Changing a minibinder against bacterial methionine-tRNA ligase

The target is a bacterial methionine-tRNA ligase, possibly a single domain of it.

Target sequence: MSNDLPKQAETRSAAETLSPSVDSSEIVNAGTPAIQAAAQQADEQIDIELFGRVKLRVGQIESAEKIEKSKKLLKLQVNLGPTYGKRQILAGISQFYQPEELVGRKIVVVANLKPAKLMGEESQGMLLAASNQDLSVLNLVDPGQDLEVGSEVR

Starting binder sequence: SFSEASKAAYRMYVIRRGFGDIEEDADNMTEQDARDMQRNLREAFGPETADRFFNDWKAAKAQ

Predicted starting complex, target first:
């Protein structure tokens, strides 16, 4: 039985159980006020309407390659189905996955994330992955093989 | 070179899009890449965090 799923909504910083009785000041003192504020907001409860504004889809990786400027980022071409189309998505997973093993894999993508540039490349979404606190283990969230590309994830 | 605050901000931002390490990426980061990241961090965490990151990057490139 796996109990490693975060119970806290939406962020790994919500699993700041590094020491529940430690003054959270040790974790809070690791960053600026803005970072501390963001971590505190990540722990807040949300309404189902807010979660519903995040559009998650089953995507299929069509190609993957390393980015020469970054040791950890991979550049993925991902099909998100008819509504969201094909996207370039950057993900810092190269220490855990080689590009060739990713081709054809179905993943879960945040399809309505604002685009951003990272290391000279545009990223038009974000895949979901689970990891432990020290980032020694990472697994892509797997929607299974029998769902159509573009299927909703709820 | 990079303050702990800048490392944390980069990690938090990049974790949500995957996993990265600024100290590994910085050598290959052009000024435009750093400005793009500054913009990303400003949107996510505000101007103080973004400007500290960019200043740390500049200091790291000067060495």
């Amino acid at each position: 039985m796996s109990n490693d799923l975060p119970k806290q909504a939406e962020t790994r910083s919500a699993a700041e159980t590094l020491s529940p009785s430690v003054d959270s000041s040790e974790i809070v003192n690791a960053g600026t006020p803005a970072i501390q504020a963001a971590a505190q907001q990540a722990d807040e409860q949300i309404d189902i309407e807010l979660f519903g504004r995040v559009k998650l889809r089953v995507g299929q990786i069509e190609s993957a390659e390393k980015i020469e400027k970054s040791k950890k980022l991979l550049k993925l071409q991902v099909n998100l189905g008819p509504t969201y189309g094909k996207r370039q998505i950057l993900a810092g997973i190269s220490q855990f996955y080689q590009p060739e093993e990713l081709v054809g894999r179905k993943i879960v993508v945040v399809a309505n994330l604002k685009p951003a540039k990272l290391m000279g490349e545009e990223s038009q979404g974000m895949l979901l992955a689970a990891s432990n606190q020290d980032l020694s283990v990472l697994n892509l969230v797997d929607p299974g093989q029998d769902l159509e590309v573009g299927s909703e994830v709820r | 070179s990079f303050s702990e605050a800048s490392k944390a901000a980069y990690r938090m931002y990049v974790i949500r899009r995957g996993f990265g390490d600024i100290e590994e990426d910085a050598d290959n980061m052009t000024e435009q890449d750093a400005r793009d990241m500054q913009r990303n961090l400003r949107e996510a965490f505000g101007p103080e965090t973004a400007d500290r990151f960019f200043n740390d990057w500049k200091a790291a490139k000067a060495q």

All structures and outcomes here are computed predictions rather than measurements, and real binding may differ.

Round 1 makes A5L+E24D in the starting design, our first parent. Binder A5, in helix 1, grazes target I35, while E24, in helix 2, just reaches target K71 and K72. Predicted binding is about the same, so the parent stays. The binder shifts, with L5 resting against target G31, T32 and I35, and D24 forming a salt bridge with target K72. Added contacts do not necessarily make a better design.

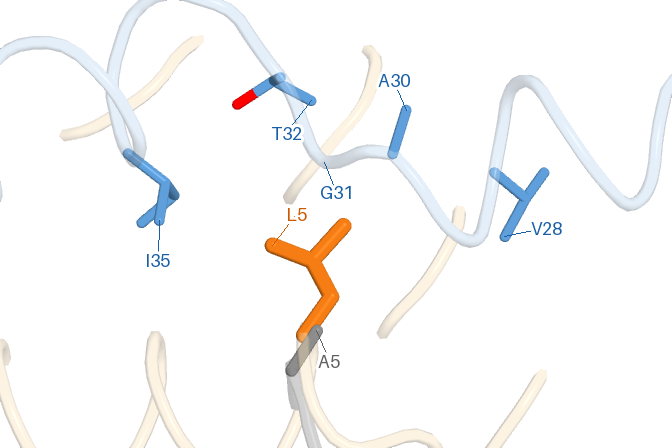
A5L is shown near target G31, T32 and I35, with the old side chain gray, the new one orange and target residues blue. The close-ups each come from a single predicted structure, whose polar contacts are dashed; the text follows the consensus of the predictions, so the two can differ.

Round 2 tries D33Q in helix 3. The binder's aspartate forms a salt bridge with target K69, lies against M119 and hydrogen-bonds to the backbone of G120. The variant is predicted to bind worse and is dropped. It cannot be placed reliably on the target, so its contacts are unknown. Glutamine is longer and uncharged, which suggests that the site depends on aspartate's charge, its short reach, or both.

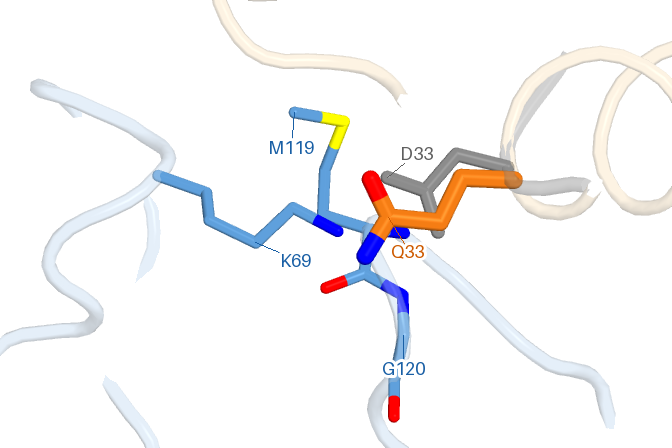
D33Q is overlaid on the parent's pose beside target K69, M119 and G120.

Round 3 tests F19M+N40Q. Binder F19, in the loop after helix 1, touches target G92, L135 and L138, and N40, in helix 3, hydrogen-bonds to the backbone of target K117. The modelled interface is no better or worse, and the parent remains. In a shifted pose, M19 keeps only target G92, while Q40 preserves the backbone bond and meets target A116. Both replacements retain much of the original chemistry, which may explain the tolerance.

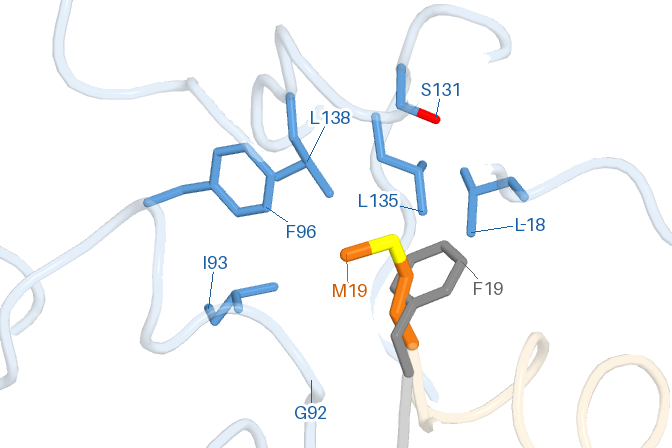
F19M is shown with target residues including G92, L135 and L138.

Round 4 introduces M12R+I15E in helix 1, where neither original residue has a lasting contact with the target. The modelled interface improves, and this variant becomes the parent. The binder moves, yet neither new side chain steadily touches the target. The contacts do not explain the gain, and neither change can be credited alone.

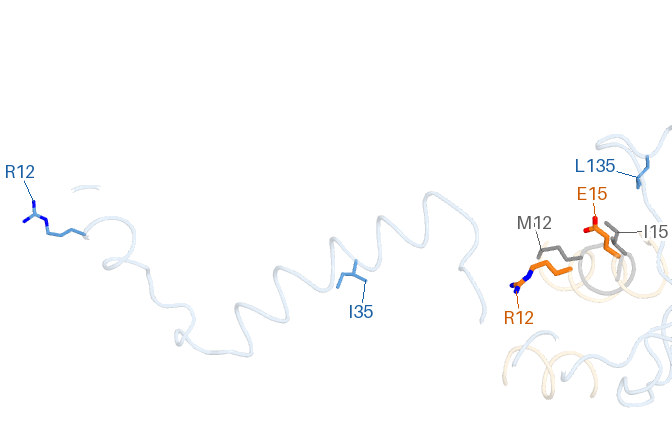
M12R+I15E is shown with target R12, I35 and L135.

Round 5 makes Y13E, replacing a helix 1 tyrosine that leans on target L118. This design is predicted to bind worse, so Y13 stays. The pose changes and the glutamate finds no stable partner. A charged group is probably a poor substitute for an aromatic ring beside a nonpolar leucine.

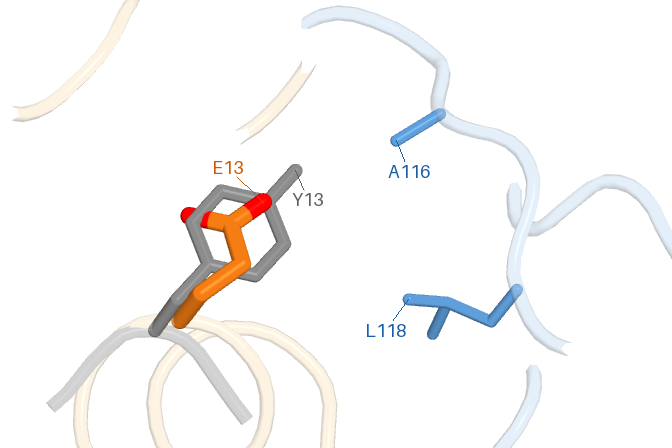
Y13E is shown beside target A116 and L118.

Round 6 lengthens a helix 2 side chain with D25E. The aspartate only brushes target S70 and M119. Predicted binding holds level, and the change is not kept. With the binder repositioned, E25 hydrogen-bonds to target S70 and the backbone of K71. These bonds may merely repay the cost of ordering a longer side chain and removing its surrounding water.

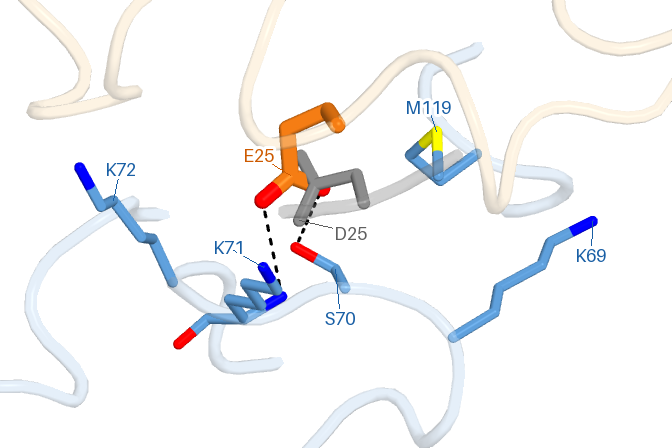
D25E is shown near target S70, K71 and M119.

Round 7 combines F19D+N28Y. Binder F19 lies against target L135 and L138, while N28, in helix 2, touches target K69 and hydrogen-bonds to its backbone. The modelled interface deteriorates, and the pair is discarded. In the altered pose, D19 forms a salt bridge with target K72 and keeps L135 but loses L138. Binder Y28 touches target K69 and K71 without the backbone bond. Either placing a charge beside leucine or losing that bond could be responsible.

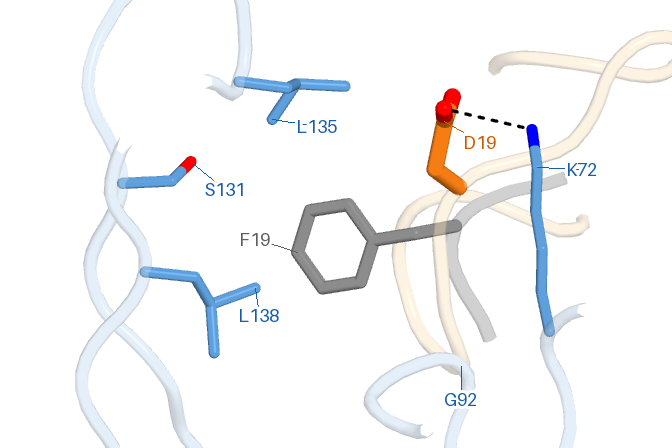
F19D is shown with target residues including K72, L135 and L138.

Round 8 tries D21N+D25W. Binder loop residue D21 skims target K72, and D25 has slight contact with target S70 and M119. The result is predicted to bind worse, leaving the parent in place. Binder N21 still only skims the lysine, while W25 settles against target L73 and M119. Removing two negative charges beside a lysine-rich target loop plausibly costs more than the new packing returns, though tryptophan's bulk could also matter.

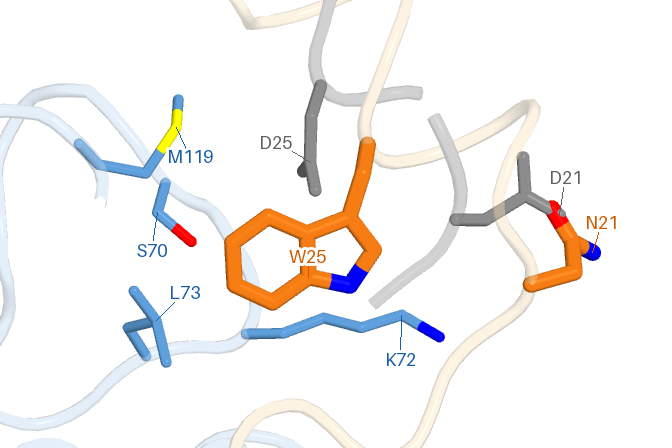
D21N+D25W is shown beside target S70, K72, L73 and M119.

Round 9 makes R17V in helix 1. The arginine lies along target L113 and L118 and hydrogen-bonds to the backbone of K114. There is little difference in predicted binding, and R17 is retained. The binder resettles so that V17 touches target L73 and L118, with a main-chain hydrogen bond to the backbone of G92. This alternative fit apparently compensates for the arginine's lost contacts.

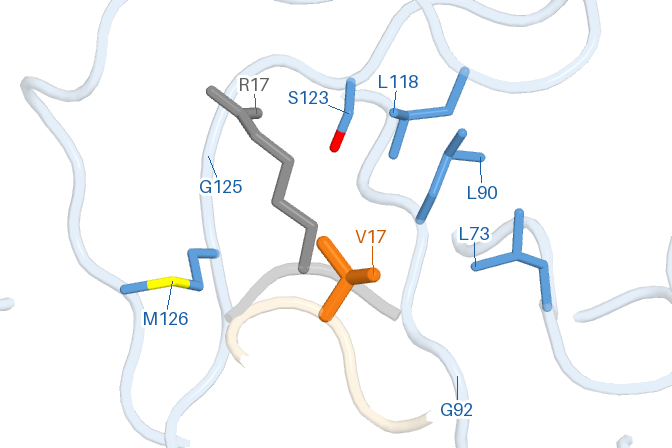
R17V is shown among target residues including L73, G92 and L118.

Round 10 tests V14L, at a helix 1 position with no persistent target contact. The variant is predicted to bind better and takes over as parent. L14 also stays clear of the target, but the pose shifts. Binder F19 now meets target L90 and L118, and R17 gains a hydrogen bond to the backbone of target G125 while leaving L118. Binder N28 lets go of target K69. The benefit seems indirect: leucine may alter the binder's own packing and so seat F19 among the target's leucines.

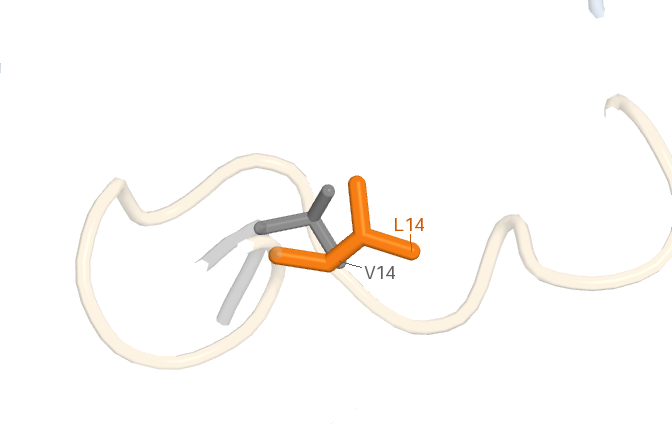
V14L is shown with no target residue close enough to draw.

Round 11 makes Y13M. In this parent, the tyrosine only grazes target A116. The modelled interface fares about equally, so the parent stands. Binder M13 has no steady contact, and as the pose adjusts, the backbone bond to target G92 passes from binder G18 to R17. The ring may be dispensable now that it no longer rests on target L118, or methionine may simply suit this position better than glutamate.

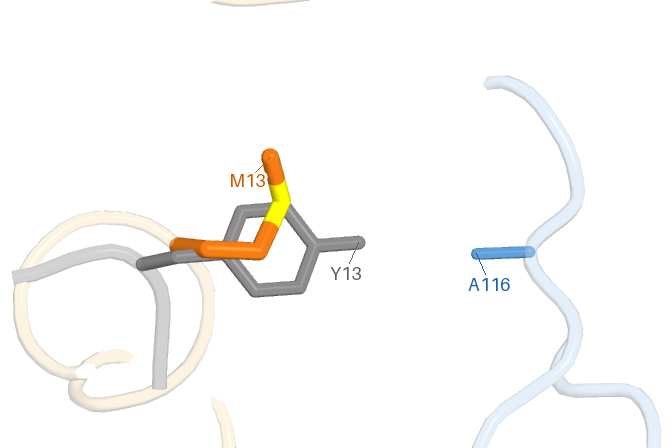
Y13M is shown next to target A116.

Round 12 pairs G20Q+D33F. Binder G20, in the loop, lightly touches target G92, and D33 holds target K69, M119 and G120 as before. The modelled interface deteriorates sharply, and both changes are dropped. In a displaced pose, Q20 brushes target L135, while F33 lies on target L118 and M119 with neither the salt bridge nor the hydrogen bond. Given round 2, losing D33 is a likely cause, although replacing a flexible glycine may add to the damage.

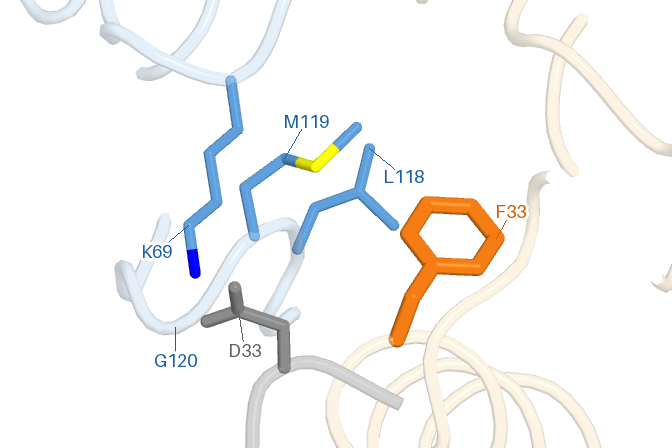
D33F is shown with target K69, L118, M119 and G120.

Round 13 tries R16W+F19L. Binder R16, in helix 1, just reaches target M126, and F19 sits among target L73, L90, L118 and S123. Predicted binding is essentially unchanged, and neither change is adopted. W16 remains as peripheral as the arginine. Binder L19 keeps target L90 and L118 and takes over the backbone bond to target G92 from binder G18. A smaller hydrophobic residue appears adequate here.

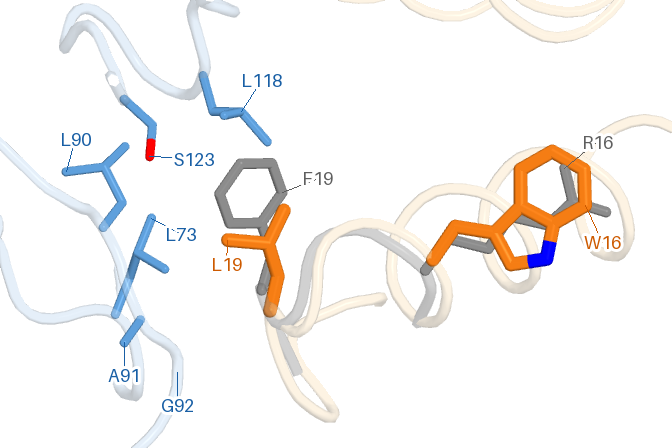
R16W+F19L is shown with target residues including L90, G92 and L118.

Round 14 makes F19W+E43Q. Binder F19 occupies the same leucine patch, and E43, in helix 3, forms a salt bridge with target K114. The variant is predicted to bind about as well as the parent, which is kept. Despite a shift in pose, W19 retains phenylalanine's partners and adds a hydrogen bond to the backbone of target L90. Binder Q43 only skims target K114 and P115. The gain and loss may cancel, or both may be small.

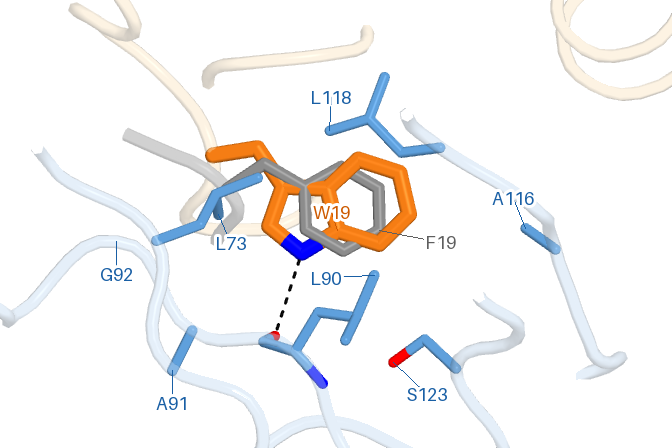
F19W is shown among target residues including L73, L90, L118 and S123.

Round 15 tests R17A+D33I. Binder R17 touches target L113 and hydrogen-bonds to the backbone of G125, while binder D33 engages target K69, M119 and G120. This pair is predicted to bind far worse and is set aside. The binder moves, leaving A17 in faint contact with target M126 and I33 without a stable partner. Since R17V is tolerated in an earlier parent and D33Q is not, suspicion falls on losing the aspartate, but alanine may also be too small to pack as valine does.

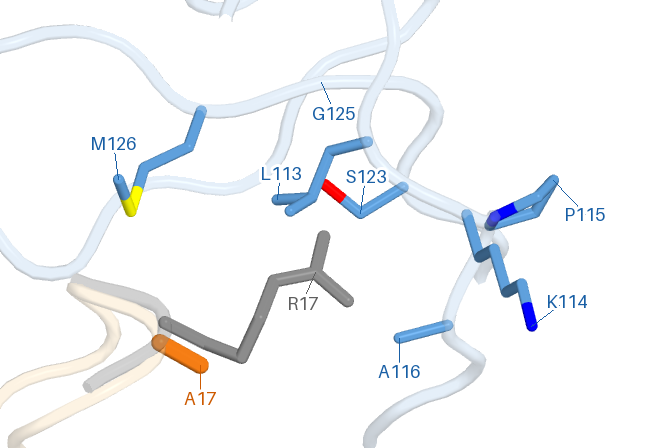
R17A is shown near target residues including L113, G125 and M126.

Round 16 introduces I22T+N55D. Binder I22, in the loop, rests against target K72, L73 and L118, and N55, in helix 4, has no sustained target contact. The modelled interface improves, making this the new parent. T22 keeps target K72 and L73, while D55 stays off the interface. Elsewhere, binder N28 regains its bond to the backbone of target K69, binder M29 meets target M119, and binder E43 loses its salt bridge. A smaller residue at 22 may let the neighboring segment settle, or extra negative charge may suit the target's lysines, but the two changes are not tested separately.

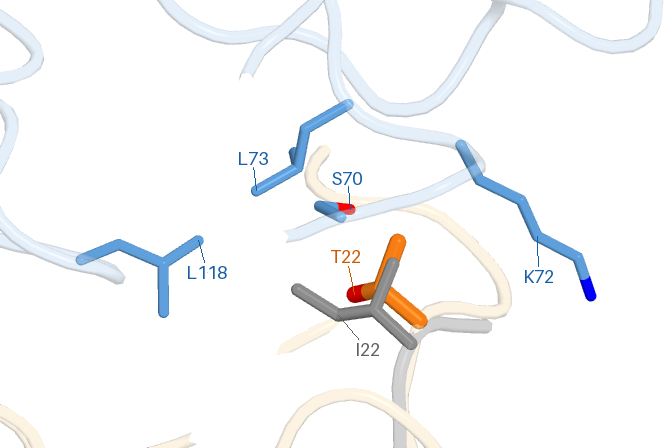
I22T is shown beside target S70, K72, L73 and L118.

The best design overall comes from round 16 and carries M12R+V14L+I15E+I22T+N55D. It is predicted to bind far better than the starting design, and its interface is modelled with confidence.

Final binder sequence: SFSEASKAAYRRYLERRGFGDTEEDADNMTEQDARDMQRNLREAFGPETADRFFDDWKAAKAQ

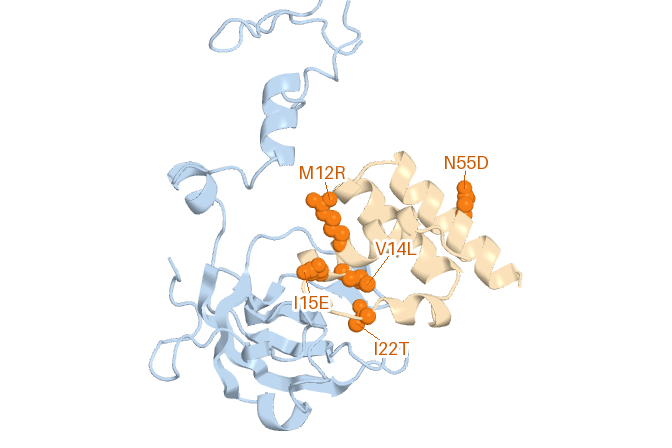
The final complex is shown with the target pale blue, the binder pale orange and the side chains that differ from the start as orange spheres.

Against this target, the predictions most clearly favor aspartate at binder position 33, where it joins target K69, M119 and the backbone of G120. Every variant that replaces it fares worse. At binder position 19 they favor a hydrophobic side chain, which in the final pose faces target L73, L90 and L118. Phenylalanine serves, and variants carrying methionine, leucine or tryptophan hold level with their parents.

Along the target's loop from K69 to L73, the favored binder residues are small and acidic or polar: D21 pairs with target K72, T22 rests on target K72 and L73, D25 bonds to target S70, and N28 bonds to the backbone of target K69. Binder R17 and N40 hydrogen-bond to the target backbone between K114 and G125, though valine and glutamine, respectively, are tolerated in earlier parents. Binder M29 and D36 add packing against target M119 and K117, respectively.

The predictions argue against putting an acid beside the target's leucines at binder position 13 or 19, and against removing the acids at 21 and 25 together, although the evidence for 19, 21 and 25 comes from paired changes. They also favor exploring positions off the interface, such as leucine at 14. Every improving round includes such a change, whereas new contacts made directly by a replacement side chain bring no predicted gain here.